# A helical minibinder against an arginine-rich thioesterase surface

Arginine is an awkward side chain to bind: its tip is charged and well hydrated, while its long, flexible stem is largely nonpolar. This site presented arginines on both a loop and a helix, with a stretch of β-sheet between them, so a binder had to accommodate charge and hydrocarbon side by side.

The target was a fluoroacetyl-CoA-specific thioesterase-like domain-containing protein from Actinomycetes: MKETLTTGLTHQMTYIVPANRTVPHLLPEAAEFETMPDVLATGYMVGIIEWACMELLRPHLDDGEISLGTHVNFSHAAPTVPGSTVTIDVEVTEINRRAVTFNITAADEFATISTGTHQRGVVNREKFVSRLPEAPKEN

The starting design was a helical minibinder of 93 residues: SKRALERLLMLLTPLGAEVLWADFEDFVKEKGEEELTKELLREFIKEQYEIEDEELLDFIVERLWKYFENPSPESEKALPEVAEKVREEIARQ

The two are predicted to dock like this:
Amino acid sequence: MKETLTTGLTHQMTYIVPANRTVPHLLPEAAEFETMPDVLATGYMVGIIEWACMELLRPHLDDGEISLGTHVNFSHAAPTVPGSTVTIDVEVTEINRRAVTFNITAADEFATISTGTHQRGVVNREKFVSRLPEAPKEN
Amino acid sequence: SKRALERLLMLLTPLGAEVLWADFEDFVKEKGEEELTKELLREFIKEQYEIEDEELLDFIVERLWKYFENPSPESEKALPEVAEKVREEIARQ
């Protein structure tokens, strides 16, 4: 981690919701999702909030480092239709060695859609991969 | 402190433990040491998470060290054991 990674850093990302980031598209194998309304799926909202935090971190990571999402604690308080722009504001509020905590807020043209916190851990990619368990045996 | 224990609790998962281990590696390097040892892990956990209860500290360190020696689905069971103990201490404060 570079010394430029400090509390108070902020970043804003915008994301125009595509037609294929709605609830029916989240898990194509899930029958429960097939008939759901065409609104931004919570799973994709989590993904774009992670992405905004990763964009904030990018210039402050050393070569070979990645960040891993370790905690998600934010609401999904309002629906967002395809074609709407989601604006995501993130701020680094705490750094405890490699553990970085963010405040996040997301909103579209109509409402605040998410508020809360997110934590990411900064690790060396190669070291992390080397410690992963072997794949389970085929049955 | 309660807040320090809460920070530890958030890392007591297989993914969080990778971050915890990387923090420990940095701590050892900062001390000018070359080997990762259980004794250094104890110092790190004590300082980083402000744990003064020596019995609690020994409980945590013993189980974290066992997990890190051989990370596996089986050894991951040490993490929820530590988490439960840490929750009990948080509730006591």

All structures and binding effects here were computed, and however plausible, none was measured. Each candidate carried one mutation in the binder and was compared with its parent, the best design up to that point.

## Helix 2 and the target's arginines

D23→Y replaced an aspartate on the binder's helix 2 that lay against the target's loop residues R97 and R98 and hydrogen-bonded to the R98 backbone. Predicted affinity fell below the parent's. Tyrosine rested on R97 and hydrogen-bonded to it, but let go of R98, and the binder's F44 and Q48 lost R97. The ring was probably too bulky here.

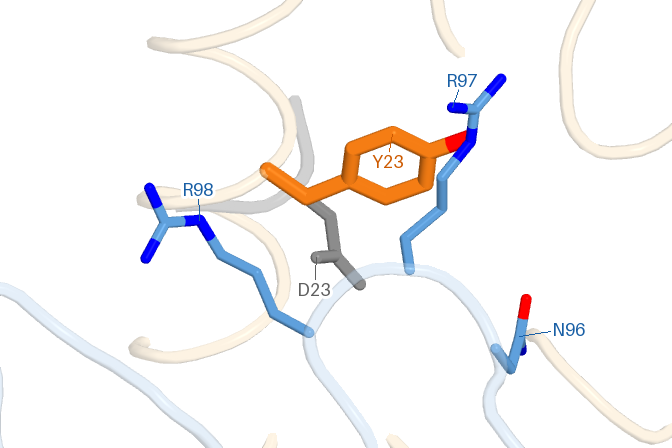
D23→Y beside target N96, R97 and R98, with the old side chain gray, the new one orange and target residues blue. Here and below, any dashes link polar atoms that lie close in one sampled model; some don't hold up in repeat predictions, and the text doesn't count them.

E18→P removed a glutamate that touched F128 and R131 on the target's helix and formed a salt bridge with R131. The model suggested that affinity stayed about where it was. Proline kept only F128, while binder V19 gained target V123 and binder L15 lost target L68. That salt bridge was apparently dispensable.

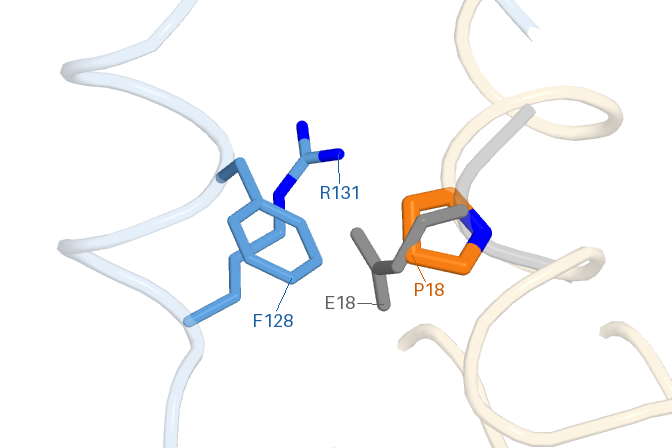
E18→P with target F128 and R131.

D26→P changed the helix 2 aspartate that paired with target R98. The computed verdict was a large loss, and the binder could no longer be placed reliably. Proline both removes the charge and disrupts backbone hydrogen bonding within a helix, and either could have been responsible.

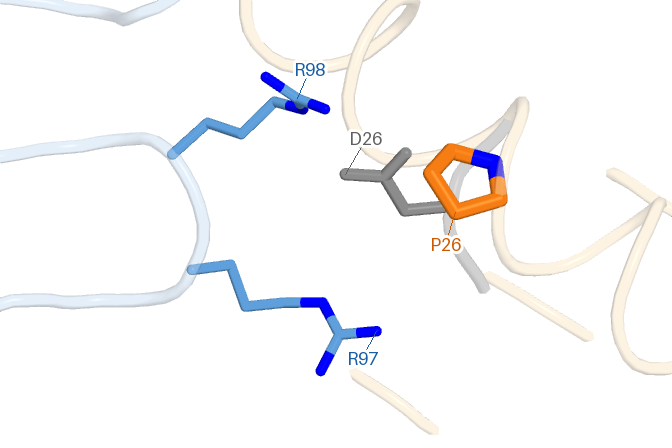
D26→P with target R97 and R98.

## Around the target's R97

Q48→H, on helix 3, replaced a glutamine that leaned on target R97 and hydrogen-bonded to it. Predicted affinity remained roughly level with the parent's. Histidine still touched R97 without the hydrogen bond, and binder L15 lost target L68. That hydrogen bond seemed to contribute little by itself.

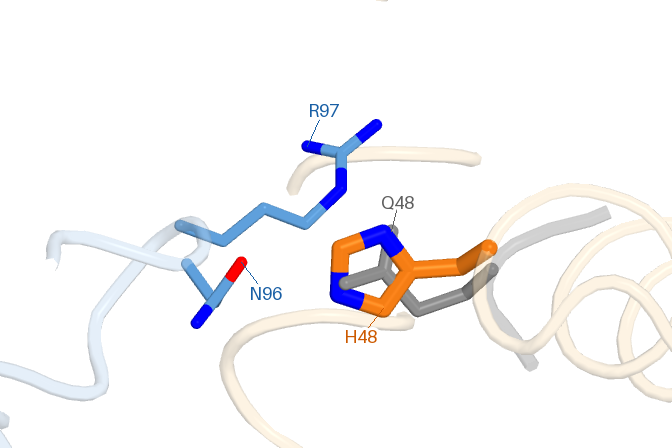
Q48→H with target N96 and R97.

D23→L put a hydrocarbon in place of the aspartate that touched both loop arginines and bonded to the target's R98 backbone. The model suggested weaker binding. Leucine touched both arginines but could not make the hydrogen bond, which likely mattered. Binder V19 also lost R98, F44 lost R97, and Q48 switched its hydrogen bond from R97 to target N96.

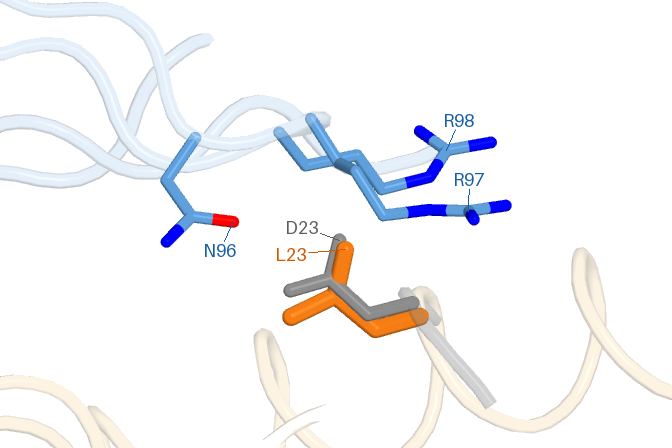
D23→L with target N96, R97 and R98.

E30→Y exchanged the helix 2 glutamate that formed a salt bridge with target R97. It was computed to be a loss. An aromatic ring can stack against arginine, but this tyrosine found no lasting contact with the target.

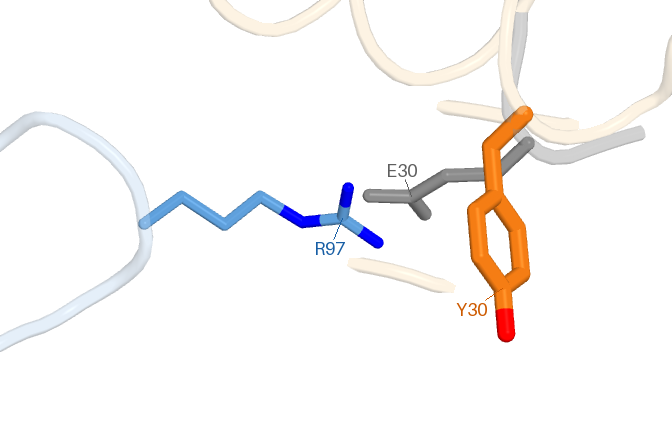
E30→Y with target R97.

E30→S swapped the same partner of R97 for a small polar residue. Expected affinity dropped below the parent's. Serine made no persistent contact, presumably being too short as well as uncharged.

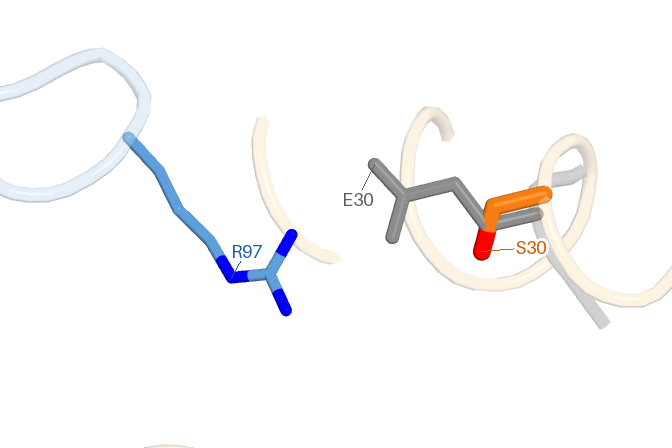
E30→S with target R97.

E30→A cut that salt-bridging side chain back to a methyl group. The model put affinity lower than before. Alanine did not engage the target, and since it suits helices well, the missing charge pair was a likelier cause than a weakened helix.

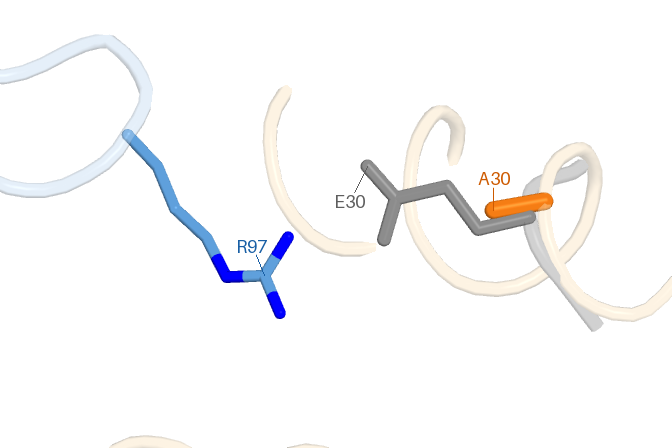
E30→A with target R97.

E30→W offered R97 a broad ring in place of the carboxylate. The predicted verdict was a loss, and tryptophan also failed to settle on the target. Large or small, every neutral replacement had fared worse, which pointed to the salt bridge as this position's contribution.

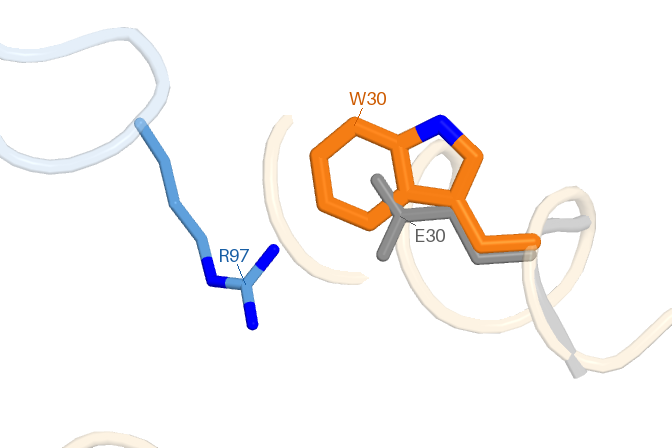
E30→W with target R97.

## Helix 2 over the sheet

V19→A shortened a valine that sat against the target's R98 and strand residue G121. Predicted affinity sank far below the parent's, and no convincing bound arrangement emerged. Glycine leaves room on a sheet's surface, and valine probably filled it in a way that alanine could not.

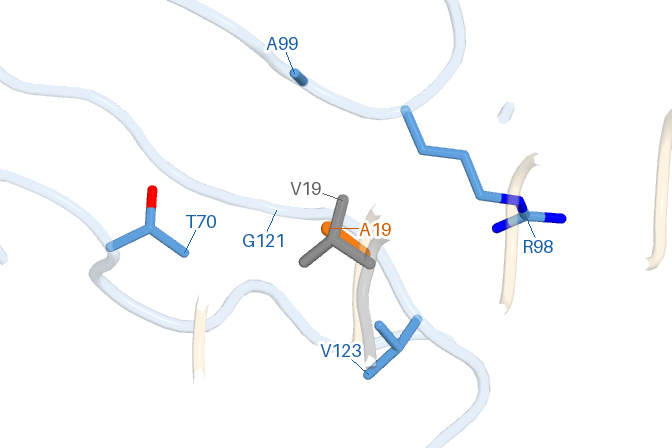
V19→A with target T70, R98, A99, G121 and V123.

L15→F enlarged a leucine that touched both L68 on the target's sheet and F128 on its helix. The model suggested essentially unchanged affinity. Phenylalanine kept F128 and gave up L68, so either nonpolar side chain seemed adequate.

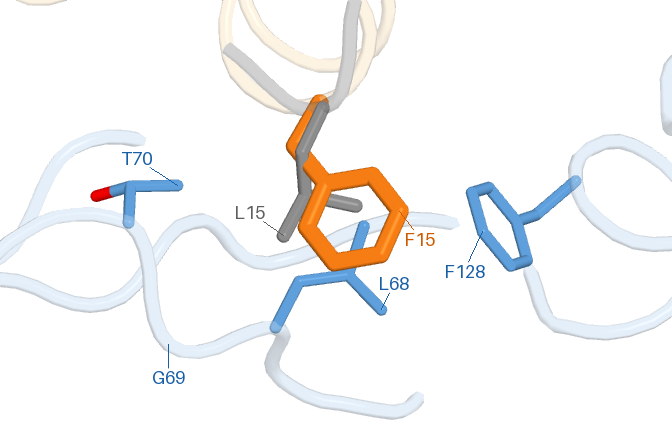
L15→F with target L68, G69, T70 and F128.

## Helices 2 and 3 near the loop

F27→L replaced a helix 2 ring that only grazed target R97. The computed verdict was neutral. Leucine settled against R97 while binder F44 lost it, perhaps an even exchange.

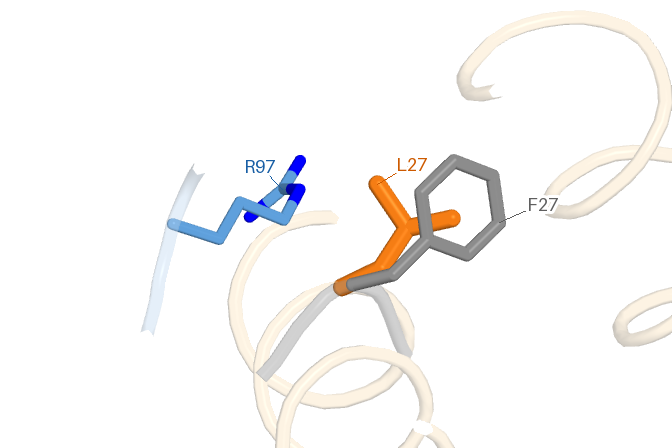
F27→L with target R97.

E43→Q neutralized a helix 3 glutamate that had no regular contact with the target. Predicted affinity rose above the parent's, and this candidate became the new parent. Glutamine did not engage the target either, although binder L15 now touched target T70. The contacts did not explain the gain.

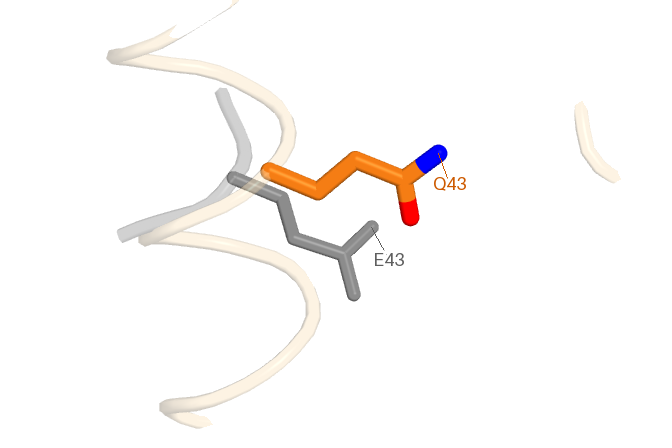
E43→Q, with no target residue close enough to be drawn.

Q48→E, on this new parent, charged the glutamine that lay against target R97 and hydrogen-bonded to it. The model suggested lower affinity, even though glutamate kept the contact and formed a salt bridge. With binder D23 and E30 already near R97, another carboxylate may have cost more in repulsion and lost hydration than it returned. Histidine, usually uncharged, had been tolerated.

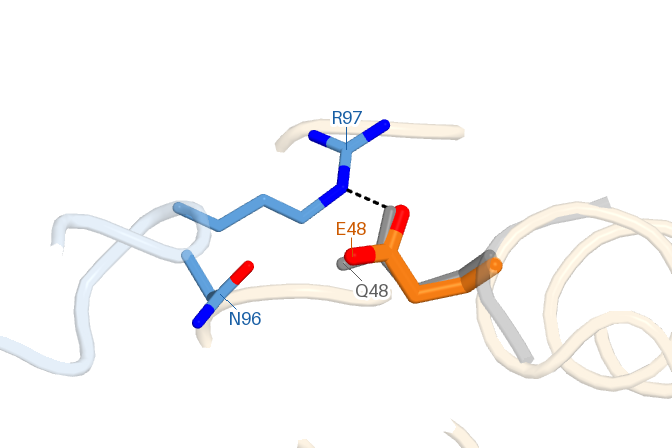
Q48→E with target N96 and R97.

D23→S shrank the aspartate that touched target R97 and R98 and bonded to the R98 backbone. It was computed to be a gain and was carried forward alongside Q43. Serine kept the backbone hydrogen bond and the R97 contact. Binder A22 lost R98, but R7 now lay against target E94, V19 reached target A99, and Q48 hydrogen-bonded to target N96. Unlike tyrosine or leucine, serine preserved the backbone bond, and its small, neutral side chain plausibly let the helices seat better.

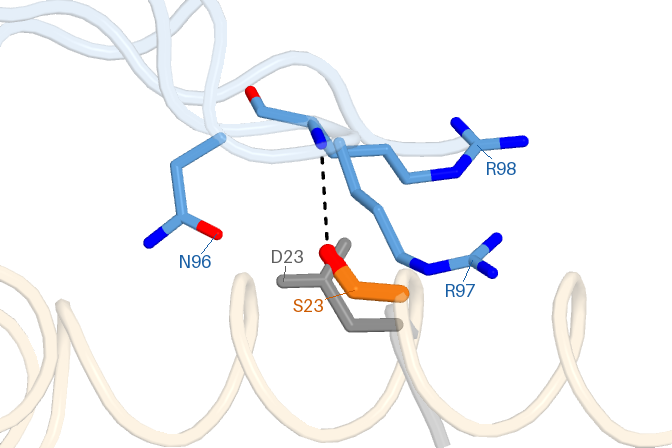
D23→S with target N96, R97 and R98.

## Facing the target's helix

L15→Y replaced the leucine that now touched target T70 and F128. Expected affinity slipped below the parent's. Tyrosine kept F128 and traded T70 for L68, while binder A22 regained R98 and binder Y49 lost its hydrogen bond and packing with target N96. Since phenylalanine had been tolerated, albeit in an earlier parent, the hydroxyl was the likely problem in these nonpolar surroundings.

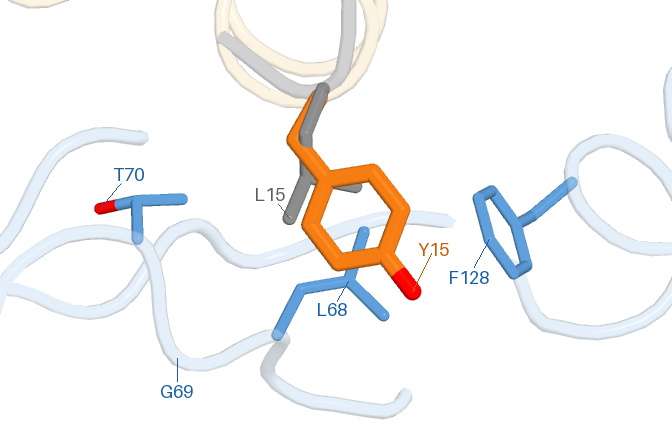
L15→Y with target L68, G69, T70 and F128.

W21→L changed a helix 2 tryptophan that had touched target R131 in the starting design but held no consistent contact in the parent. The model suggested higher affinity, and this candidate became the parent. Leucine lay against R131, as did binder P71, and binder F68 on helix 4 made a backbone hydrogen bond with that arginine. Removing the large ring may have made room for R131 to nestle in.

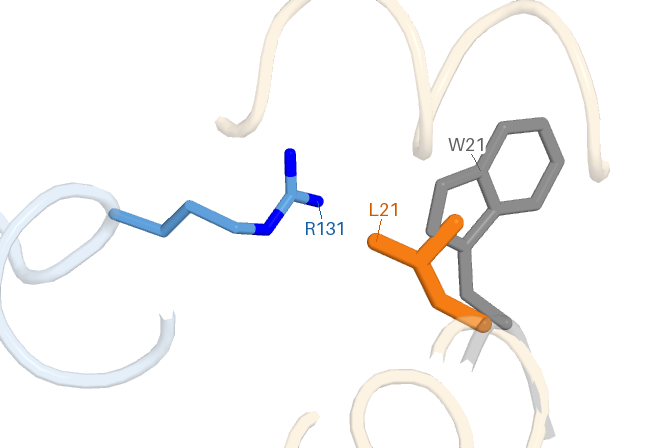
W21→L with target R131.

## Back at the arginine loop

S23→D restored aspartate where serine touched target R97 and bonded to the R98 backbone. The computed verdict was a large loss. Aspartate kept both interactions and, along with binder A22, touched R98. However, V19 lost target A99, D26 stopped packing against R98, and Q48 lost its bond to N96. This largely reversed the changes seen with serine, suggesting that a carboxylate here compromised its neighbors' fit.

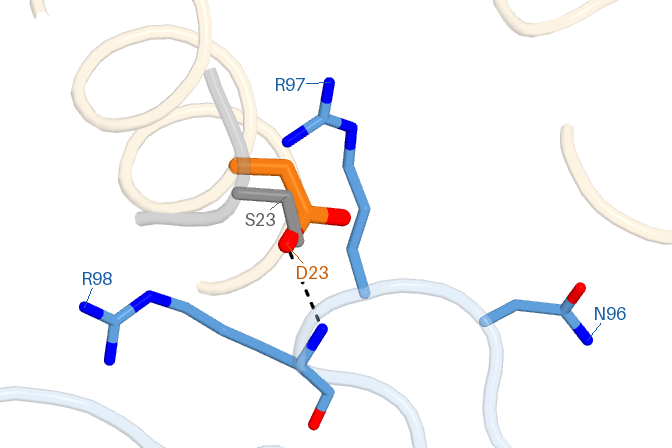
S23→D with target N96, R97 and R98.

## What this surface asks of a binder

The best design carried W21→L/D23→S/E43→Q. It was predicted to bind far better than the starting design, with a confidently modelled interface.

Its sequence was: SKRALERLLMLLTPLGAEVLLASFEDFVKEKGEEELTKELLRQFIKEQYEIEDEELLDFIVERLWKYFENPSPESEKALPEVAEKVREEIARQ

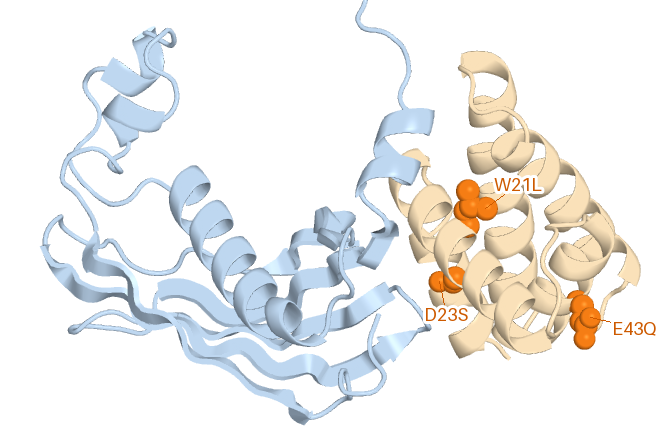
The final complex, with the target pale blue, the binder pale orange and side chains that differ from the start as orange spheres.

The predictions favored an interface built on binder helix 2. They called for valine's bulk at position 19 over target G121 and A99, leucine or phenylalanine at 15 against target F128, and leucine rather than tryptophan at 21 against target R131. At the loop, they favored serine at 23 bonding to the R98 backbone, glutamate at 30 pairing with R97, and a neutral polar residue at 48. Aspartate at 26, paired with R98, was worth keeping, although only proline was tried there. Glutamine was preferred at 43 for unclear reasons.

The things to avoid were shrinking V19, proline at 26, tyrosine at 15, bulk at 23 and neutralizing E30. Despite all the target's arginines, the predictions favored acid only in particular places, and disfavored it at 23 and 48.